Minibinder variants against a plant ubiquitin-like protein

A tryptophan, the only one in the target's sequence, sat beside a tyrosine in a loop at the binding site. The target was a ubiquitin-like domain-containing protein from flowering plants (Mesangiospermae), possibly a single domain of it, and the binder was a helical miniprotein of 83 residues. Every structure and effect described here came from a model that predicts complexes and rates their interfaces, and none was measured.

Target sequence: MIEVVLNDRLGKKVRVKCNEDDTIGDLKKLVAAQTGTRADKIRIQKWYTIYKDHITLKDYEIHDGMGLELYYN

Starting binder: GARATFRTFRRTRRIVAQYGDLLDERLTQAQFRALRRAFLLQIDIAGRAGDEALVERLQRGLEEFLELVRAFTDRAEARRAAQ

Backbone model:
């Protein structure tokens, strides 16, 4: 169980508890549920790395407390 | 740089395809971690340089590489479970 912090373009923080074995797609579904948005409209990235849906948080080395960037398509 | 990262990935893919089950799992996973970090570093370097085409190629390479890592890891776990 880890917590990631997603920061949107407006400076709003969304804190999401998830498992490191979750995929980015799973994380997007959790974010969508918490924010009332659609998972298929969400892009998550860190600096220049855009995270792909089918890859796990662990495989990207996303760790507890890590800040991620949240964009809507 | 990025050329070396792609070359290492192609070599790693060949070695895993050829020797898979014979590879030492611990050493191989350590090599995977190093290559993952190289991809992430090169993406940052290319992005900061404004080289969007290179960023795209590196991101596709990272995706393919992480799929290789997952496949290798799953096969290794299956072998252990069968023993």
């Amino acid at each position: 169980m880890i917590e990631v912090v997603l920061n949107d373009r407006l400076g709003k923080k969304v804190r999401v508890k998830c498992n490191e074995d979750d995929t980015i797609g799973d994380l997007k579904k959790l974010v969508a549920a918490q924010t009332g948005t659609r998972a298929d409209k969400i892009r998550i990235q860190k600096w220049y790395t855009i995270y792909k849906d089918h890859i796990t948080l662990k495989d990207y080395e996303i760790h507890d407390g890590m800040g991620l960037e949240l964009y809507y398509n | 740089g990025a050329r070396a990262t792609f070359r290492t990935f192609r070599r790693t893919r060949r070695i895993v395809a050829q020797y898979g089950d014979l590879l030492d799992e611990r050493l191989t996973q350590a090599q995977f971690r190093a290559l993952r970090r190289a991809f992430l570093l090169q993406i940052d370097i290319a992005g900061r340089a404004g080289d969007e085409a290179l960023v795209e190629r590196l991101q596709r390479g990272l995706e393919e590489f992480l799929e290789l890592v997952r496949a290798f890891t799953d096969r290794a776990e299956a072998r252990r479970a069968a023993q």

At the start, the binder's helix 2 lay against Tyr48, Thr49, Asp59 and Glu61 of the target, while helix 3 met the target's Ile50, Lys52, His54, Ile55, Asp59 and Tyr60. Target Asp59 and Tyr60 were helical, and the rest lay in loops. Each mutant was made from, and compared with, the best design so far, called the template.

R48E, in helix 2, ranked lower than the template. The binder's Arg48 had rested against target Tyr48, and with glutamate there the binder could not be placed reliably. Arginine's long, positively charged side chain probably suited the aromatic ring better than a shorter, acidic one.

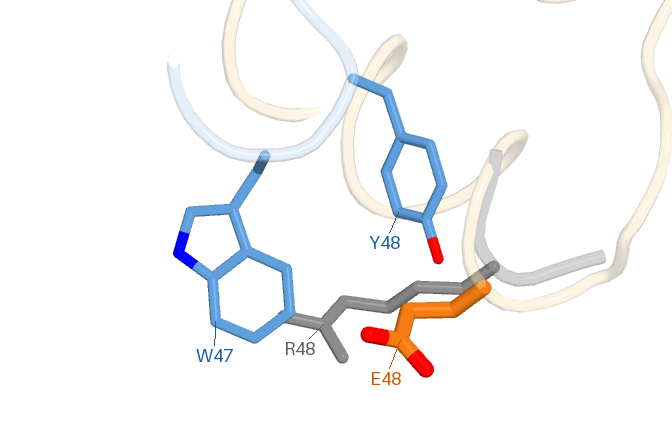
R48E, with the old side chain in gray, the new one in orange and target Trp47 and Tyr48 in blue. Each close-up shows one of several predicted models, with close polar atoms joined by dashes; the description keeps to bonds found in a majority of the models.

Predicted affinity fell with R36F, also in helix 2. The binder's Arg36 had hydrogen-bonded to the backbone of target Asp59 and lain along target Glu61, forming a salt bridge. Phenylalanine can supply neither polar interaction, which may have contributed, but the modelled complex was too uncertain to show what the ring did.

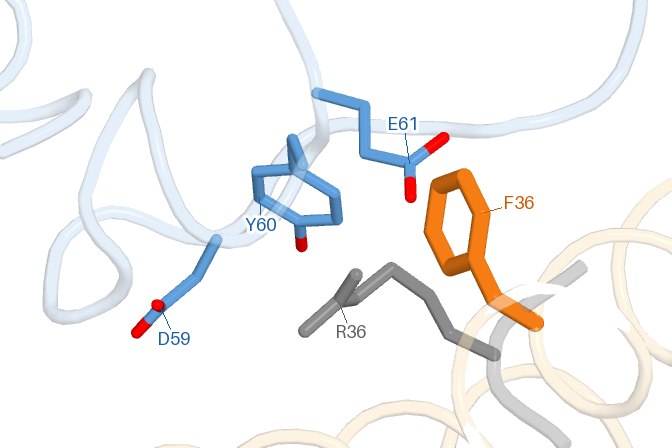
R36F beside target Asp59, Tyr60 and Glu61.

The helix 3 mutant Q59L was predicted to bind worse. The binder's Gln59 had made a hydrogen bond to the backbone of target Ile50, and the mutant had no dependable binding mode. Leucine is similar in size but lacks an amide, so it probably left that backbone without a partner.

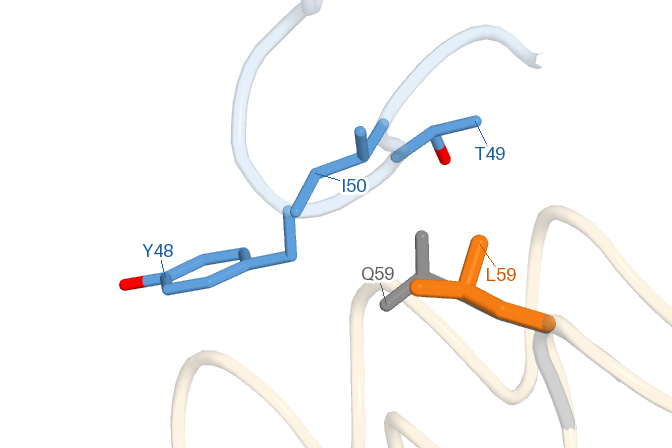
Q59L laid onto the template's pose, with target Tyr48, Thr49 and Ile50.

R36Q underperformed in silico, leaving the starting binder as the template. Glutamine can form hydrogen bonds, but it is shorter than arginine and cannot make the salt bridge to target Glu61. No trustworthy complex emerged, and polarity alone seemed insufficient at this position.

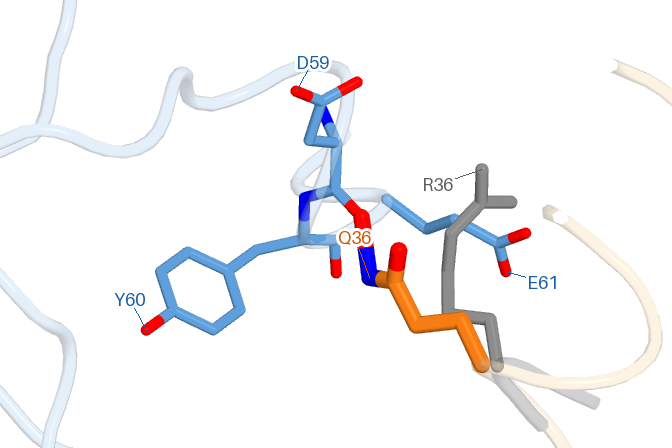
R36Q near target Asp59, Tyr60 and Glu61.

R36H ranked higher and became the template. The binder's His36 gave up arginine's salt bridge and backbone hydrogen bond and settled against target Tyr60 and Glu61. Elsewhere, binder Gln59 gained a hydrogen bond to the backbone of target Tyr48. The salt bridge was therefore dispensable. A compact, polar ring may have fitted here in a way that neither the larger, nonpolar phenylalanine nor the flexible glutamine could.

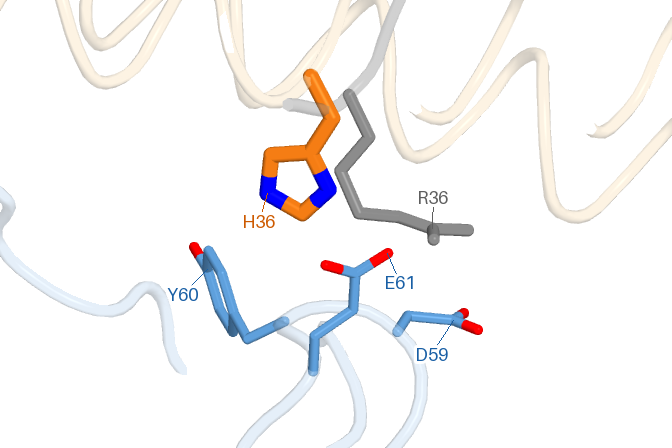
R36H with target Asp59, Tyr60 and Glu61.

With R70H, in helix 3, predicted affinity fell sharply. The binder's Arg70 had formed a salt bridge with target Asp59, and the mutant's placement was uncertain. Histidine is shorter and mostly uncharged at neutral pH, so it probably could not replace that pairing.

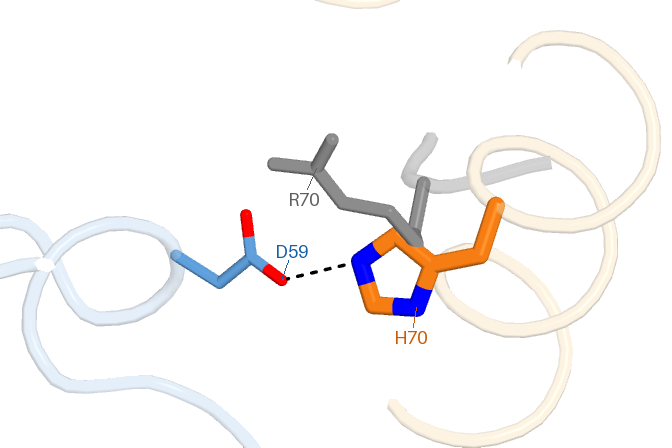
R70H and target Asp59.

H36K ranked far lower than the template. The binder's Lys36 restored the salt bridge to target Glu61 and the hydrogen bond to the backbone of target Asp59, and leaned on both residues, but lost histidine's contact with target Tyr60. Binder Arg37 and Leu66 picked up contacts with target Glu61 and Asp59, respectively. Meanwhile, binder Leu40 left target Thr49, binder Gln59 lost its bond to target Tyr48, and binder Glu63 came off target His54. Closer engagement of the acidic patch apparently came at the expense of the rest of the site.

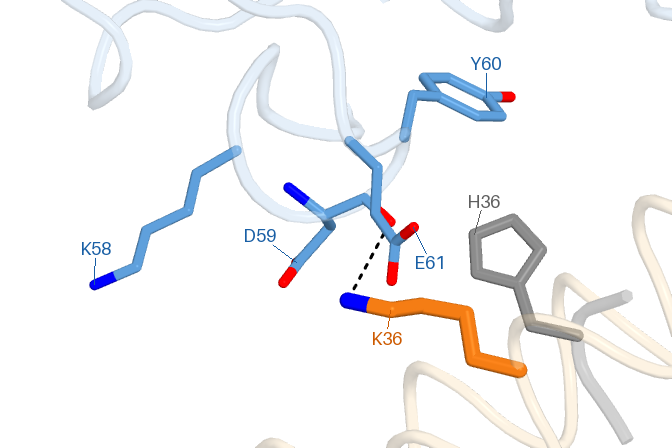
H36K among target Lys58, Asp59, Tyr60 and Glu61.

E63L, in helix 3, was predicted to bind much worse. The binder's Glu63 had nestled among target Lys52, His54 and Ile55, and leucine gave no reliable complex. Although leucine might suit a neighbouring isoleucine, the lysine and histidine probably favored an acidic partner.

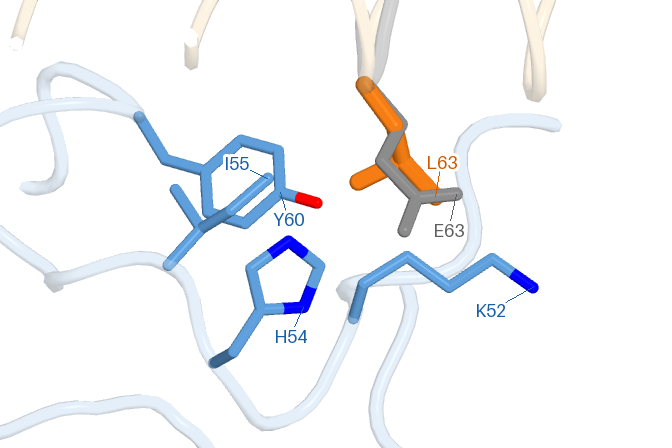
E63L superimposed on the template's pose, with target Lys52, His54, Ile55 and Tyr60.

The helix 2 mutant D44E underperformed badly in silico. The binder's Asp44 had only grazed target Trp47 and Tyr48, and the mutant found no convincing position on the target. Lengthening the side chain may have pushed a negative charge toward aromatic rings that offered it little compensation.

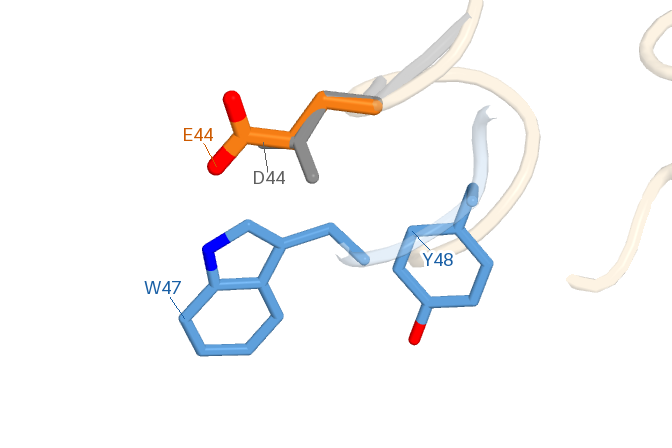
D44E laid onto the template's pose, beside target Trp47 and Tyr48.

Predicted affinity fell steeply with Q59E. In this template, binder Gln59 hydrogen-bonded to the backbone of target Tyr48 and touched target Ile50. Glutamate has nearly the same shape, but it is charged and cannot donate a hydrogen bond. The mutant's structure was unreliable, yet the comparison suggested that the target's loop needed a neutral donor.

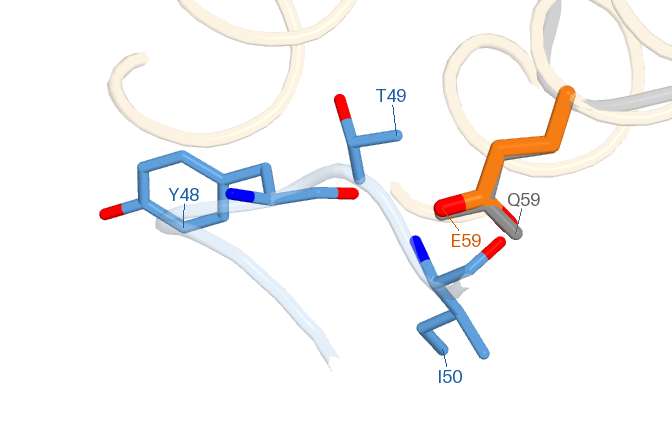
Q59E overlaid on the template's pose, with target Tyr48, Thr49 and Ile50.

D44F outperformed the template in silico and was carried forward alongside R36H. Where aspartate had hardly reached target Trp47 and Tyr48, the binder's Phe44 packed against both. An aromatic side chain can cover these rings without burying a charge, which would explain why phenylalanine helped where glutamate had hurt.

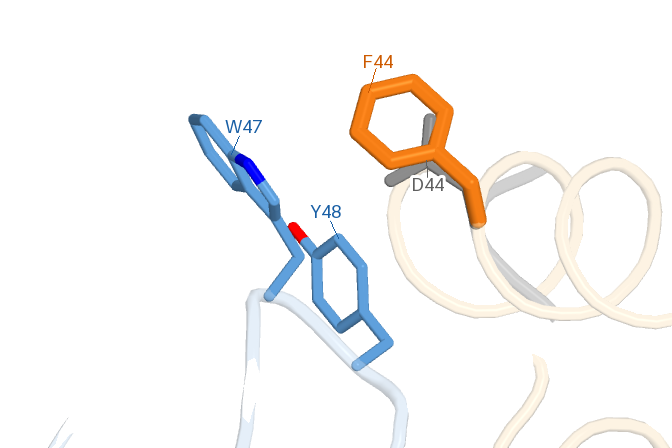
D44F beside target Trp47 and Tyr48.

E67V, in helix 3, left predicted affinity about the same and was not kept. The binder's Glu67 had lain against target His54 and hydrogen-bonded to it, whereas valine only brushed it. Binder Glu63 gained a hydrogen bond to that same histidine, perhaps making up for the loss.

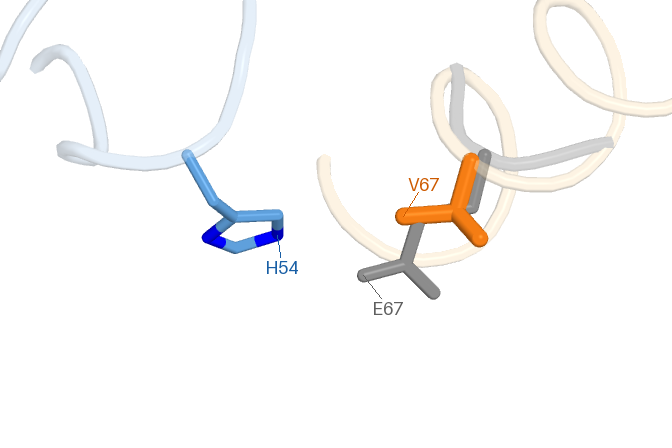
E67V and target His54.

Predicted affinity rose sharply with Q59N, which joined the template. Just before this mutation, binder Gln59 had touched target Ile50 and hydrogen-bonded to its backbone. Asn59 kept both interactions and also bonded to the backbone of target Tyr48. Asparagine carries the same amide on a side chain one carbon shorter, which probably positioned it better to engage both parts of the loop at once.

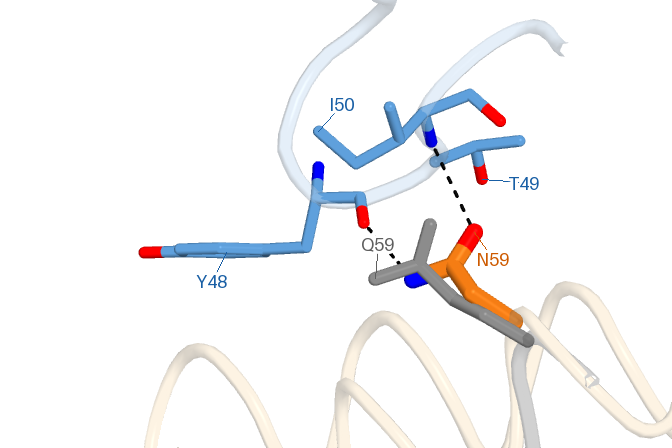
Q59N with target Tyr48, Thr49 and Ile50.

E63D ranked far lower than the new template. The binder's Asp63 still met target Lys52 and Ile55 and added a hydrogen bond to target Tyr60, but no longer lay against target His54. Binder Asn59 also lost its packing against target Ile50. Since the charge was unchanged, glutamate's extra reach appeared to matter more than the new hydrogen bond.

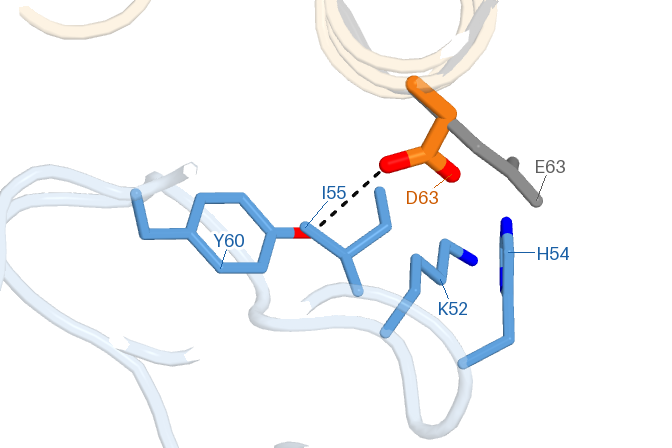
E63D among target Lys52, His54, Ile55 and Tyr60.

G47K, in helix 2, was predicted to bind far worse. The binder's Gly47 had made only glancing contact with target Tyr48, and the lysine mutant could not be placed with confidence. That slight contact did not explain so large an effect, though glycine may have left room for the target's loop that a long side chain would crowd.

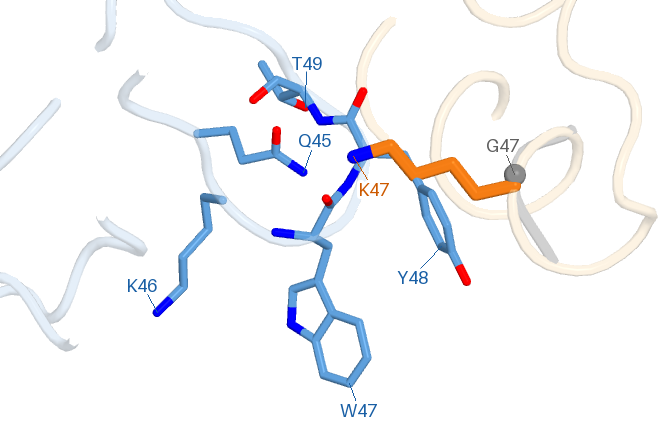
G47K laid onto the template's pose, with target Gln45, Lys46, Trp47, Tyr48 and Thr49.

E63K underperformed by a wide margin in silico. It reversed the charge of the binder residue lying against target Lys52, His54 and Ile55, and no credible binding mode remained. Repulsion from the target's lysine was a likely cause. Together with leucine and aspartate, this result suggested that the position needed both glutamate's charge and its length.

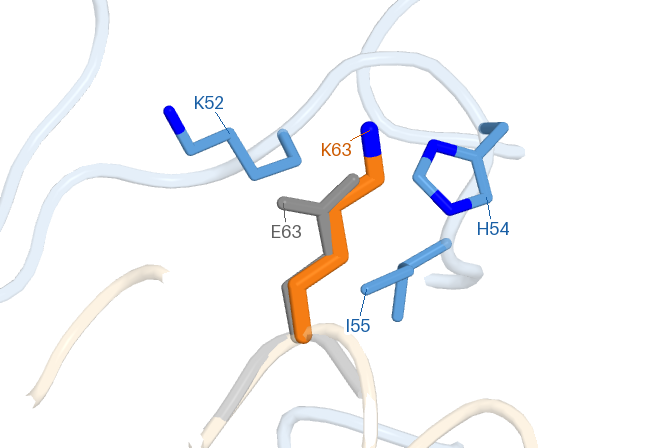
E63K superimposed on the template's pose, near target Lys52, His54 and Ile55.

The helix 3 mutant L62Y ranked about level with the template, which stayed as it was. The binder's Leu62 had scarcely met target Thr49 and Tyr60, and the larger tyrosine pressed against both. However, binder His36 lost its own contact with target Tyr60, so the gain and the loss may have cancelled.

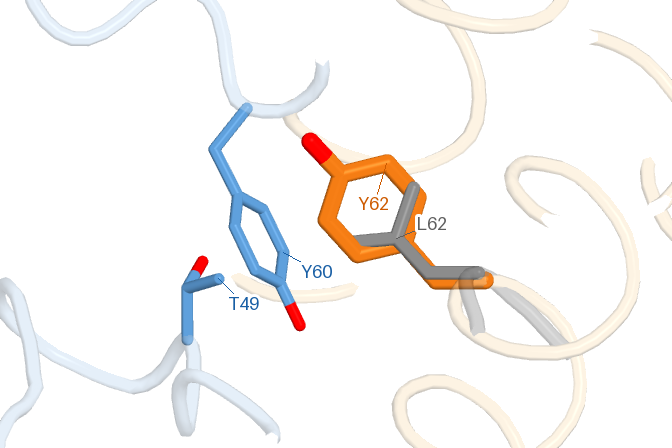
L62Y beside target Thr49 and Tyr60.

With N59F, predicted affinity fell a long way. The mutation removed the binder's amide that had bonded to the backbone of target Tyr48 and Ile50, and the resulting complex was poorly defined. A bulky ring cannot make those bonds and may also have been too large for the space.

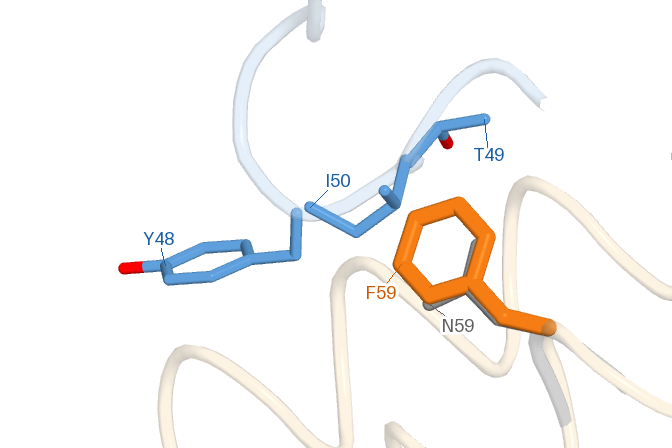
N59F overlaid on the template's pose, with target Tyr48, Thr49 and Ile50.

The best design overall carried R36H, D44F and Q59N. It ranked far higher than the starting binder, and its interface was predicted with confidence.

Final binder: GARATFRTFRRTRRIVAQYGDLLDERLTQAQFRALHRAFLLQIFIAGRAGDEALVERLNRGLEEFLELVRAFTDRAEARRAAQ

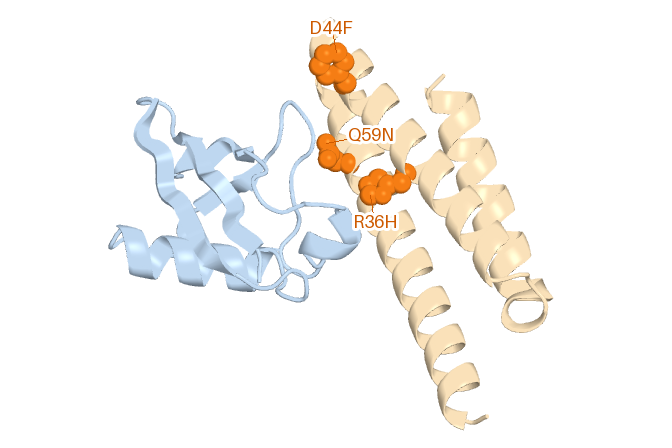
The whole final complex, with the target in pale blue, the binder in pale orange and the side chains that differ from the start as orange spheres.

On helix 2, the predictions favored a binder that covered the target's aromatic loop, with binder Phe44 against target Trp47 and Tyr48, and binder Ile43 and Arg48 also against that tyrosine. At binder position 36 they preferred histidine, resting on target Tyr60 and Glu61, to arginine, lysine, glutamine or phenylalanine. In the final complex, binder Arg37 supplied a salt bridge to target Glu61.

On helix 3, they favored a short, neutral amide at binder position 59 to bond with the backbone of target Tyr48 and Ile50, glutamate at 63 to span target Lys52, His54 and Ile55, and arginine at 70 to pair with target Asp59. Binder Leu66 provided nonpolar contact with target Ile55 and Tyr60, though it was never varied. Binder positions 62 and 67 each tolerated the one substitution tried.

The changes to avoid, according to the predictions, were glutamate at binder positions 44 or 48 facing the aromatic loop, lysine in place of binder Gly47, an acidic or nonpolar residue at 59, a shorter, nonpolar or positive one at 63, and histidine at 70. Side-chain length deserved as much care as chemistry: removing one carbon greatly raised predicted affinity at binder position 59 and greatly lowered it at 63.